Scientist: The target is a BadM/Rrf2 family transcriptional regulator from Actinomycetes, possibly just one domain, and the binder is a nanobody.

Target: MRIGEGVEWGLHCCLTLAWLGEEPVSTAKFATLFELPPAYLKKRLQALVRAGILTSTPGAKGGFLLARPPERITLMDVVTALEGPDEAFRCTEIRQRGVEPSPEFARPCGVAAAMRKAELAWRRELAAQSVADLVAAAPPGAAARMRQRYARL

Starting binder: QVQLVESGGGVVQPGRSLRLSCAASGFTEYINRMGWYRQAPGKQRELVARINSVSGRTNYADSVKGRFTISRDNSKNTMYLQMNSLKPEDTAVYYCAARSLGDDYGSLDYWGQGTQVTVSS

The predicted pose of the binder on its target:
């Protein structure tokens, strides 16, 4: 399974906000910082606001901030906000579509059960990691370098 | 969907100039980079020049540095390649390319149909 590029950029936005502290960051500044189309970023940033991960402050000095501490934002929160809660695999259970369900077809097929187990393990791992864990895992000086890049905007 | 249409190719003498244009249409708001590639007969397609659609940062193949200039007019969704001091080695089909970010998938690449550039006496 692949995490979309939008999720990766959403995580980078959260990490950047964690490094900058209480500095609101506008869509335009994120776009310049990451060299991404503003419309693309705005859609993702607004989805993070709707999910309660970010807040938006209006006005010329406004922008986005984390809505909660980095330790309370999981990687799974960001995935869910940007990709939706839908399962990666869906079994249609073809054996039950043509006639009334029988007891031997009432249970999920073994393929679907195996795929759901794998997906749940993947989701649990992402839910166990936070934006604060990303901050802690960053290379030495990464936050300082980002603050310097931001100051030059 | 993004559509790319090249123009400006032709036959020219060595040392002369050409300007290629690439008009982008359709859903262009997610294009994050554009570029020119070329393919000579019997050769692999190679990057000529690339421009970031947001920052304007450029990158050139060594063989064209100092002679070719890539630029973009955002108001017209048009990219240009100014090709100066043309050499016979520049003879190729030139392709416009764009990379667009996607909502549901990763980046998608779009290509134009190509325009022939021939440099000969």
């Amino acid at each position: 399974m692949r995490i979309g590029e939008g999720v990766e950029w959403g995580l980078h936005c959260c990490l950047t906000l964690a490094w900058l502290g209480e500095e609101p960051v506008s869509t335009a500044k994120f776009a310049t910082l990451f060299e991404l189309p503003p419309a693309y970023l705005k859609k993702r940033l607004q989805a993070l606001v709707r999910a309660g991960i970010l807040t938006s402050t209006p006005g010329a000095k406004g922008g986005f901030l984390l809505a909660r501490p980095p330790e309370r934002i999981t990687l799974m929160d960001v995935v869910t906000a940007l990709e939706g809660p839908d399962e990666a695999f869906r079994c249609t259970e073809i054996r039950q579509r043509g006639v009334e369900p029988s007891p031997e077809f009432a249970r999920p097929c073994g393929v679907a059960a195996a795929m759901r187990k794998a997906e749940l393990a993947w989701r649990r791992e992402l839910a166990a990691q936070s934006v604060a864990d990303l901050v802690a895992a960053a290379p030495p000086g990464a936050a300082a370098r980002m603050r310097q890049r931001y100051a030059r905007l | 969907q993004v559509q790319l249409v090249e123009s400006g190719g032709g036959v020219v003498q060595p040392g002369r100039s050409l300007r290629l244009s690439c008009a982008a249409s359709g859903f262009t708001e997610y294009i994050n980079r554009m570029g020119w590639y070329r393919q000579a007969p019997g050769k692999q397609r190679e990057l000529v020049a690339r421009i970031n659609s947001v920052s304007g940062r450029t990158n050139y193949a060594d063989s064209v540095k100092g002679r070719f200039t890539i630029s973009r007019d955002n108001s017209k969704n048009t990219m240009y390649l100014q090709m100066n001091s043309l050499k016979p080695e520049d003879t190729a089909v030139y392709y416009c390319a764009a990379r667009s970010l996607g909502d549901d998938y990763g980046s998608l690449d779009y290509w134009g149909q190509g325009t022939q550039v021939t440099v000969s006496s």

Where do they meet?

Colleague: At a mostly helical site including the target's acidic E5 and E35, a nonpolar stretch from L36 to Y40, and basic K43 and R44. Numbering runs sequentially along each chain, without an antibody scheme. All structures and binding effects here are predicted rather than measured.

Scientist: Binder S55 in CDR2 hydrogen-bonds to target E35. What does S55T do?

Colleague: It is strongly disfavored by the calculation, and no reliable pose emerges. Threonine keeps the hydroxyl, so its extra methyl may fit poorly in this version of the loop.

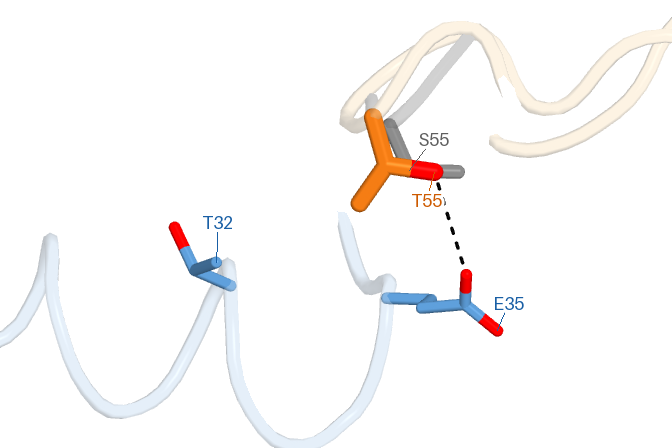
S55T near target T32 and E35, with the old side chain gray, the new orange and target residues blue. These views use one predicted model apiece and draw its polar contacts as dashes; the text goes by what most predictions agree on, which may be fewer bonds.

Scientist: And L101Y/G106N in CDR3? L101 rests on target P37 and Y40, while G106 grazes target E5.

Colleague: The calculation strongly disfavors this candidate too. Without a dependable pose, neither substitution can be singled out.

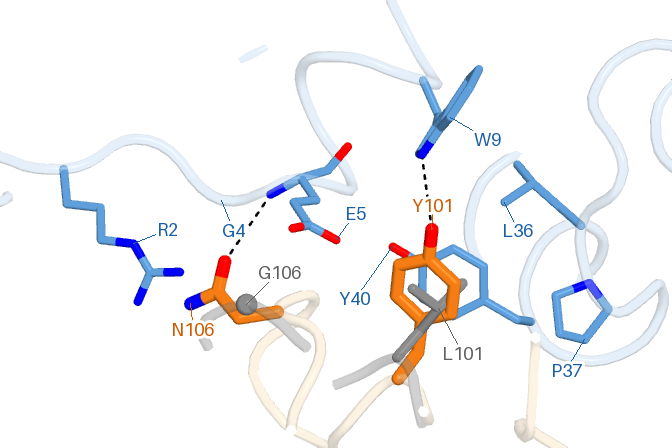
L101Y/G106N near target E5, L36, P37 and Y40.

Scientist: What about N52Q/S55T/L101Y/Y105G? Of the added positions, N52 brushes target E35 and Y105 has no lasting contact.

Colleague: This is favored and becomes the baseline, the design to beat. Q52 and G105 hydrogen-bond to target E35's backbone and Y40 respectively, T55 keeps serine's bond, and Y101 extends to target E5 and L36. Binder D103 loses its salt bridge to target R44, and binder V54 loses some packing. T55 and Y101 both appeared in disfavored candidates, so longer Q52 or flexible G105 may help accommodate them.

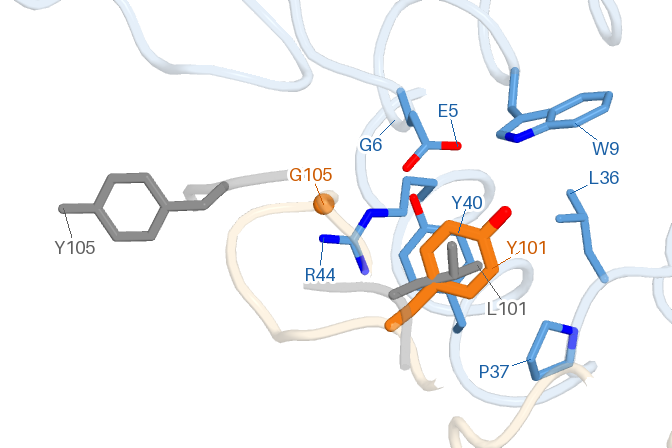
L101Y/Y105G near target E5, L36, P37 and Y40.

Scientist: In CDR1, N32 lies against target P37. How does N32S fare?

Colleague: It is heavily disfavored, leaving the binder's placement uncertain. Serine may be too short to reach the proline.

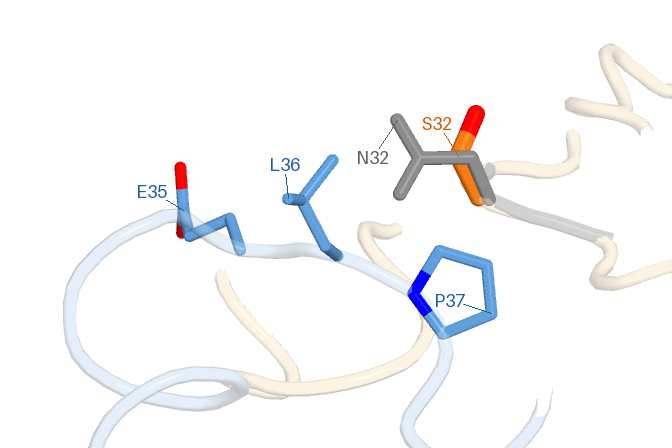
N32S overlaid on the earlier pose, near target E35, L36 and P37.

Scientist: Take Y30F/I31T/D104E/G105P. Y30 contacts target A39 and Y40, and I31 grazes target P37. The backbones of D104 and G105 bond to target R2 and Y40.

Colleague: The calculation strongly disfavors it and finds no convincing pose. Proline lacks a backbone NH and stiffens the loop, a plausible cause among several.

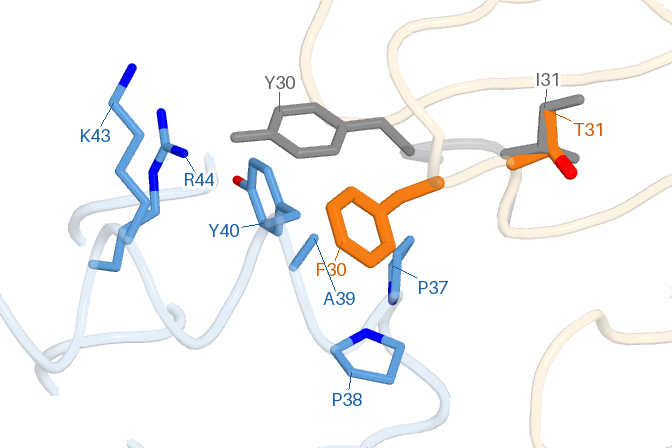
Y30F/I31T overlaid on the earlier pose, near target P37, A39 and Y40.

Scientist: S100 in CDR3 has no persistent target contact. What about S100A?

Colleague: The calculation is essentially indifferent, so the baseline keeps serine. Alanine makes no stable contact either, suggesting the hydroxyl is dispensable.

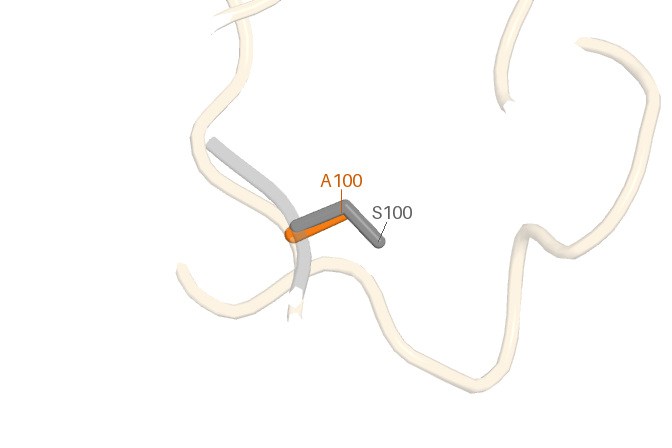
S100A, with no target residue close enough to draw.

Scientist: And S100A/L108A, where L108 also lacks a regular target partner?

Colleague: The pair is favored, and both carry forward. Since S100A alone is neutral, L108A probably makes the difference. Neither alanine engages the target, so contacts don't explain why.

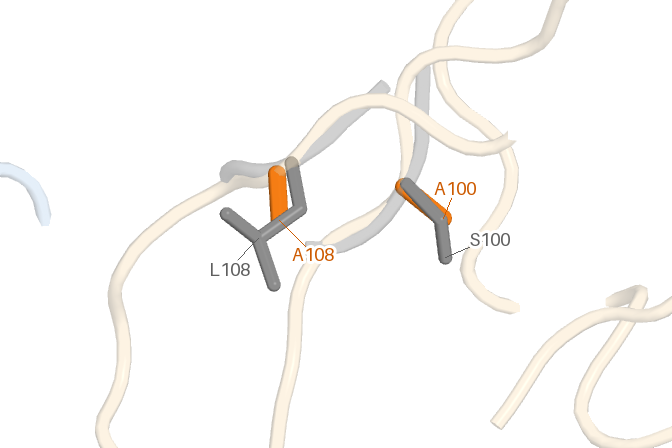
S100A/L108A, with no target residue close enough to draw.

Scientist: Back at the contact with target P37, what does N32M do?

Colleague: It is strongly disfavored, with no trustworthy pose. Given serine's result, asparagine's particular size and polar amide may both matter.

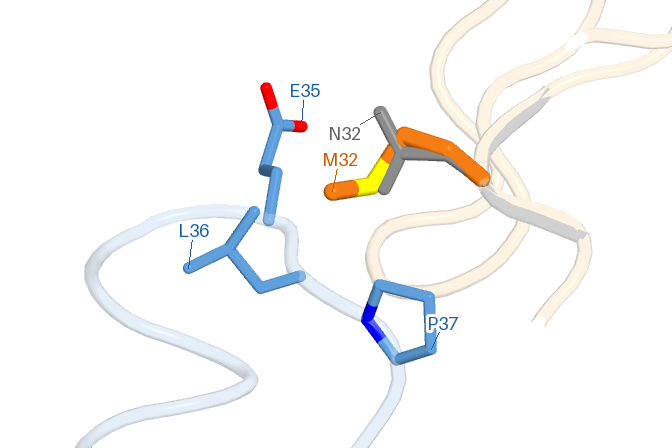
N32M overlaid on the earlier pose, near target E35, L36 and P37.

Scientist: Consider E29L/Y101L/G105L/G106E. E29 touches target A39, and Y101 now hydrogen-bonds to target E5 besides packing. G105 bonds to target Y40, and G106 skims target E5.

Colleague: The calculation disfavors it by a wide margin. L105 nestles against target G6, W9, Y40, L41 and R44, but L29 loses its contact and L101 loses target E5 and L36. E106 bonds to target E5's backbone yet approaches the target's acidic E83. Those losses and the repulsion probably outweigh the new packing.

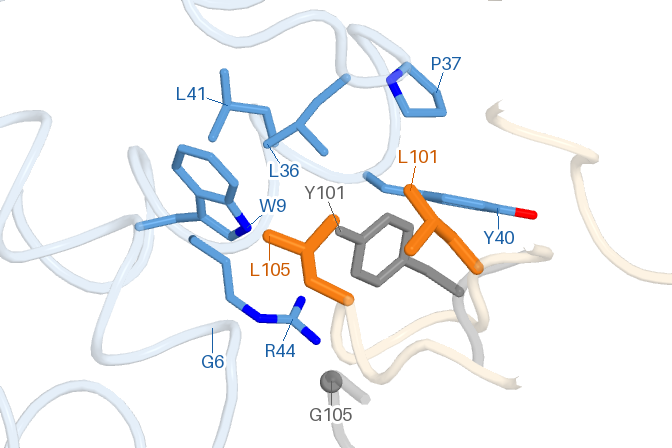
Y101L/G105L near target W9, P37, Y40 and R44.

Scientist: What of Q52Y/V54N/G105Y/S107K? V54 sits against target A31, while Q52, G105 and S107 bond to target E35, Y40 and E5.

Colleague: It is strongly disfavored, and the pose is unresolved. Bulkier residues at those hydrogen-bonding positions may spoil the fit, even with a lysine that could complement target E5.

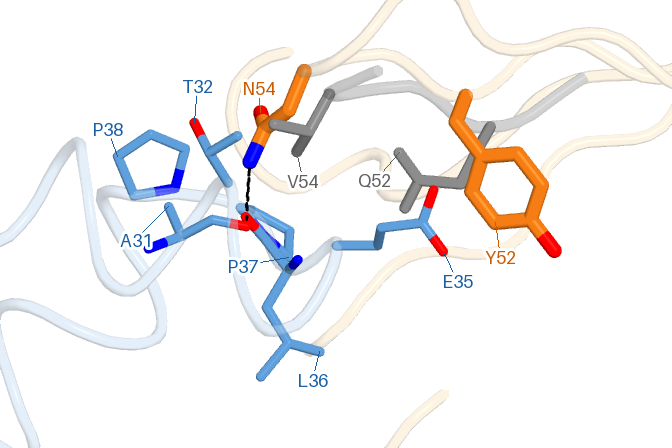
Q52Y/V54N near target A31, E35 and L36.

Scientist: And Y30F/Q52E? Y30 leans on target A39 and Y40, and Q52 bonds to target E35's backbone.

Colleague: Disfavored, though less severely. F30 preserves the packing, whereas E52 loses the bond and puts a negative charge beside target E35. That makes Q52E the likelier cause, though it isn't isolated.

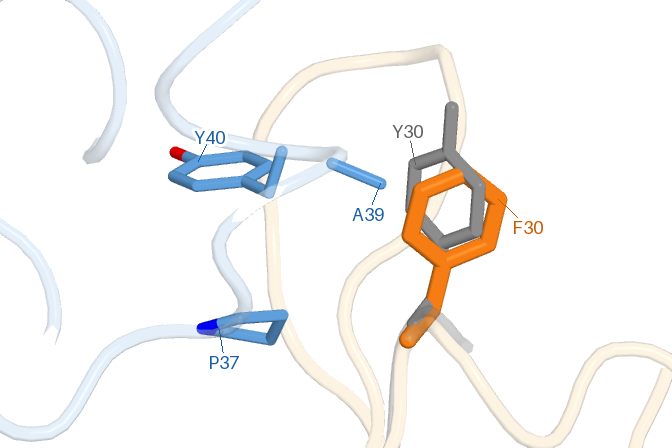
Y30F near target P37, A39 and Y40.

Scientist: Y30R/V54A/R57A/G106A changes that same tyrosine, the contacts with target A31 and E5, and R57's salt bridge to target E35. What happens?

Colleague: The calculation heavily disfavors it and cannot place the binder reliably. Alanine cannot form the salt bridge, and losing nonpolar packing may add to the cost.

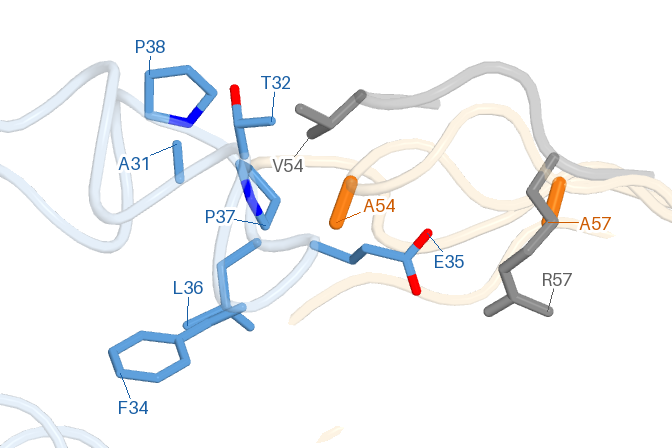
V54A/R57A overlaid on the earlier pose, near target A31, E35 and L36.

Scientist: How about Q52N/G105P, at the bonds to target E35 and Y40?

Colleague: It is strongly disfavored. Both bonds disappear, and binder Y101 and S107 lose interactions with target E5. Asparagine probably falls short, while proline may distort CDR3.

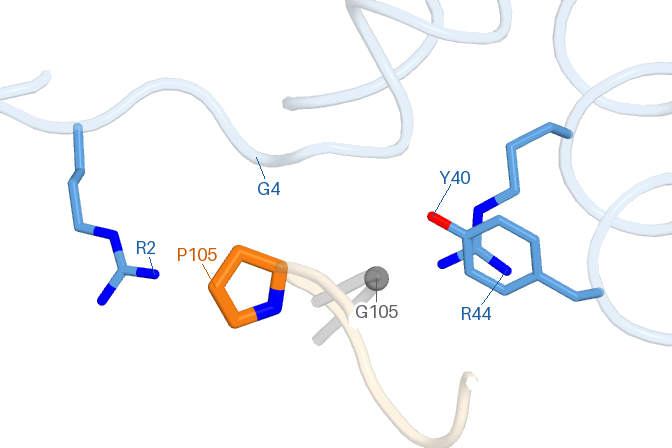
G105P near target R2, G4, Y40 and R44.

Scientist: G106 only brushes target E5. What does G106N do alone?

Colleague: The calculation favors it, and it joins the baseline. N106 hydrogen-bonds to target E5's backbone, probably anchoring the loop. The earlier disfavored pairing with L101Y had a different background, including Y105, so context seems to matter.

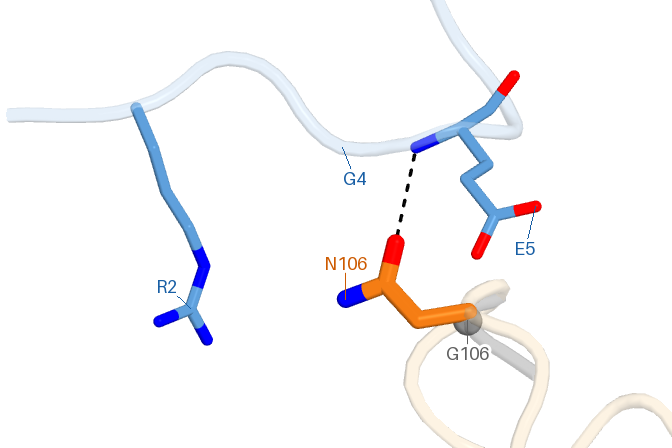
G106N near target R2, G4 and E5.

Scientist: And Q52H/V54K? Q52 holds target E35's backbone, and V54 now touches target A31 and L36.

Colleague: Strongly disfavored, without a credible pose. Histidine may miss glutamine's bonding geometry, and lysine may suit that nonpolar patch poorly.

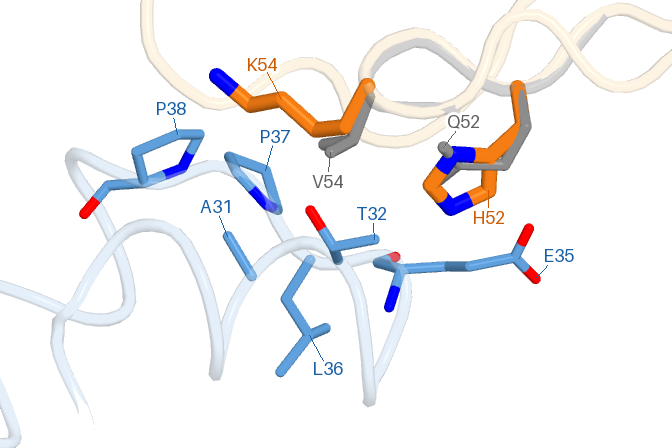
Q52H/V54K overlaid on the earlier pose, near target A31, E35 and L36.

Scientist: What about N32F/G105Y, at the contacts with target P37 and Y40?

Colleague: The calculation sharply disfavors it, and no clear pose results. Either ring could disturb the fit, consistent with earlier candidates at both positions.

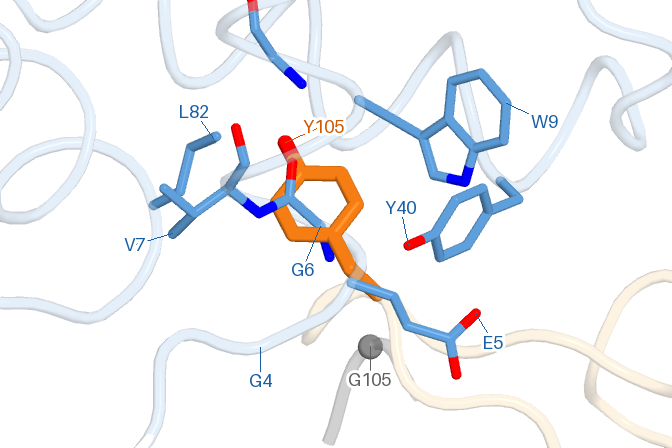
G105Y overlaid on the earlier pose, near target G6, W9 and Y40.

Scientist: Take Y30T/V54Y/R57Y/G105D. Y30 meets target A39 and Y40, V54 meets target A31 and L36, R57 pairs with target E35, and G105 bonds to target Y40.

Colleague: It is heavily disfavored, with placement again uncertain. Losing Y30's ring, R57's charge or glycine's flexibility could each contribute.

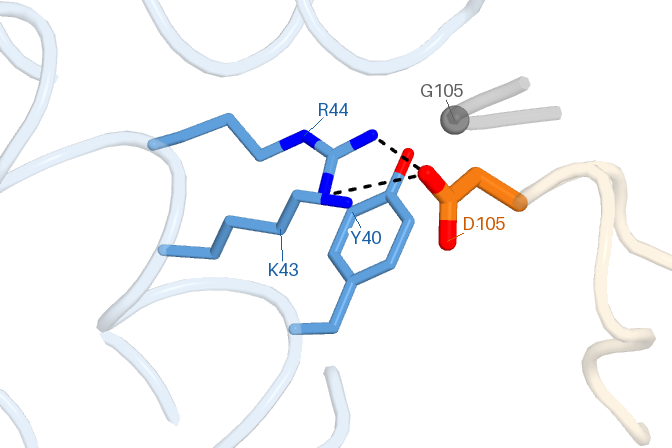
G105D near target Y40, K43 and R44.

Scientist: And Y30R/G105S/N106G/S107T? Y30 and G105 both contact target Y40, while N106 and S107 bond to target E5.

Colleague: The calculation strongly disfavors it and offers no reliable pose. Undoing the favored G106N probably costs something, but the other effects can't be separated.

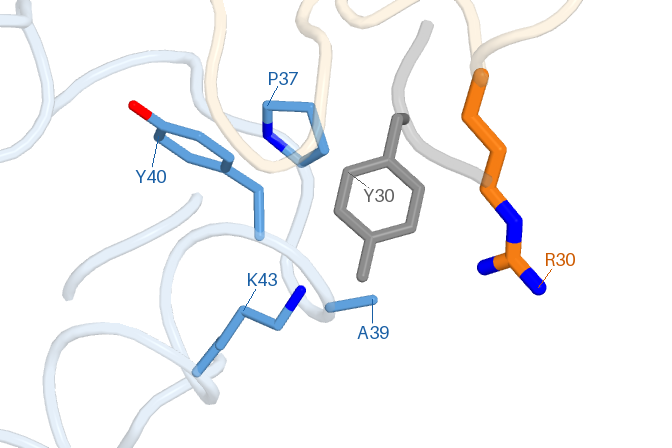
Y30R near target P37, A39, Y40 and K43.

Scientist: Which design comes out best overall?

Colleague: The one carrying N52Q/S55T/S100A/L101Y/Y105G/G106N/L108A. It is strongly favored over the start, and its interface is predicted with confidence.

Final binder: QVQLVESGGGVVQPGRSLRLSCAASGFTEYINRMGWYRQAPGKQRELVARIQSVTGRTNYADSVKGRFTISRDNSKNTMYLQMNSLKPEDTAVYYCAARAYGDDGNSADYWGQGTQVTVSS

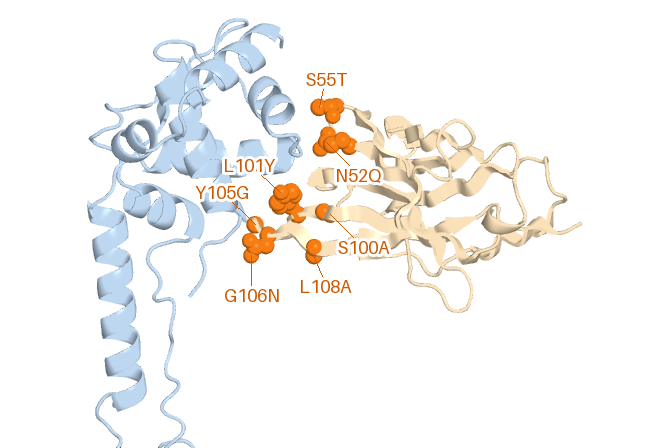
The final complex, with the target pale blue, the binder pale orange and side chains changed from the start as orange spheres.

Scientist: So what does this target want from a binder?

Colleague: The predictions favor polar partners for its two glutamates, with packing in between. Target E35 takes hydrogen bonds from binder Q52 and T55 and a salt bridge from R57. Target E5 takes hydrogen bonds from binder Y101, N106 and S107. The binder's aromatic Y30 and Y101 cover the target's L36 to Y40 stretch, helped by binder E29, N32 and the small, nonpolar V54.

On the binder, they favor keeping asparagine at 32, a long neutral amide at 52, and glycine at 105, whose backbone bonds to target Y40. They argue against acids near the target's glutamates and against bulk or proline at 105, though that evidence comes from combined substitutions. They also favor judging substitutions in context, since one disfavored alone can belong to a favored combination.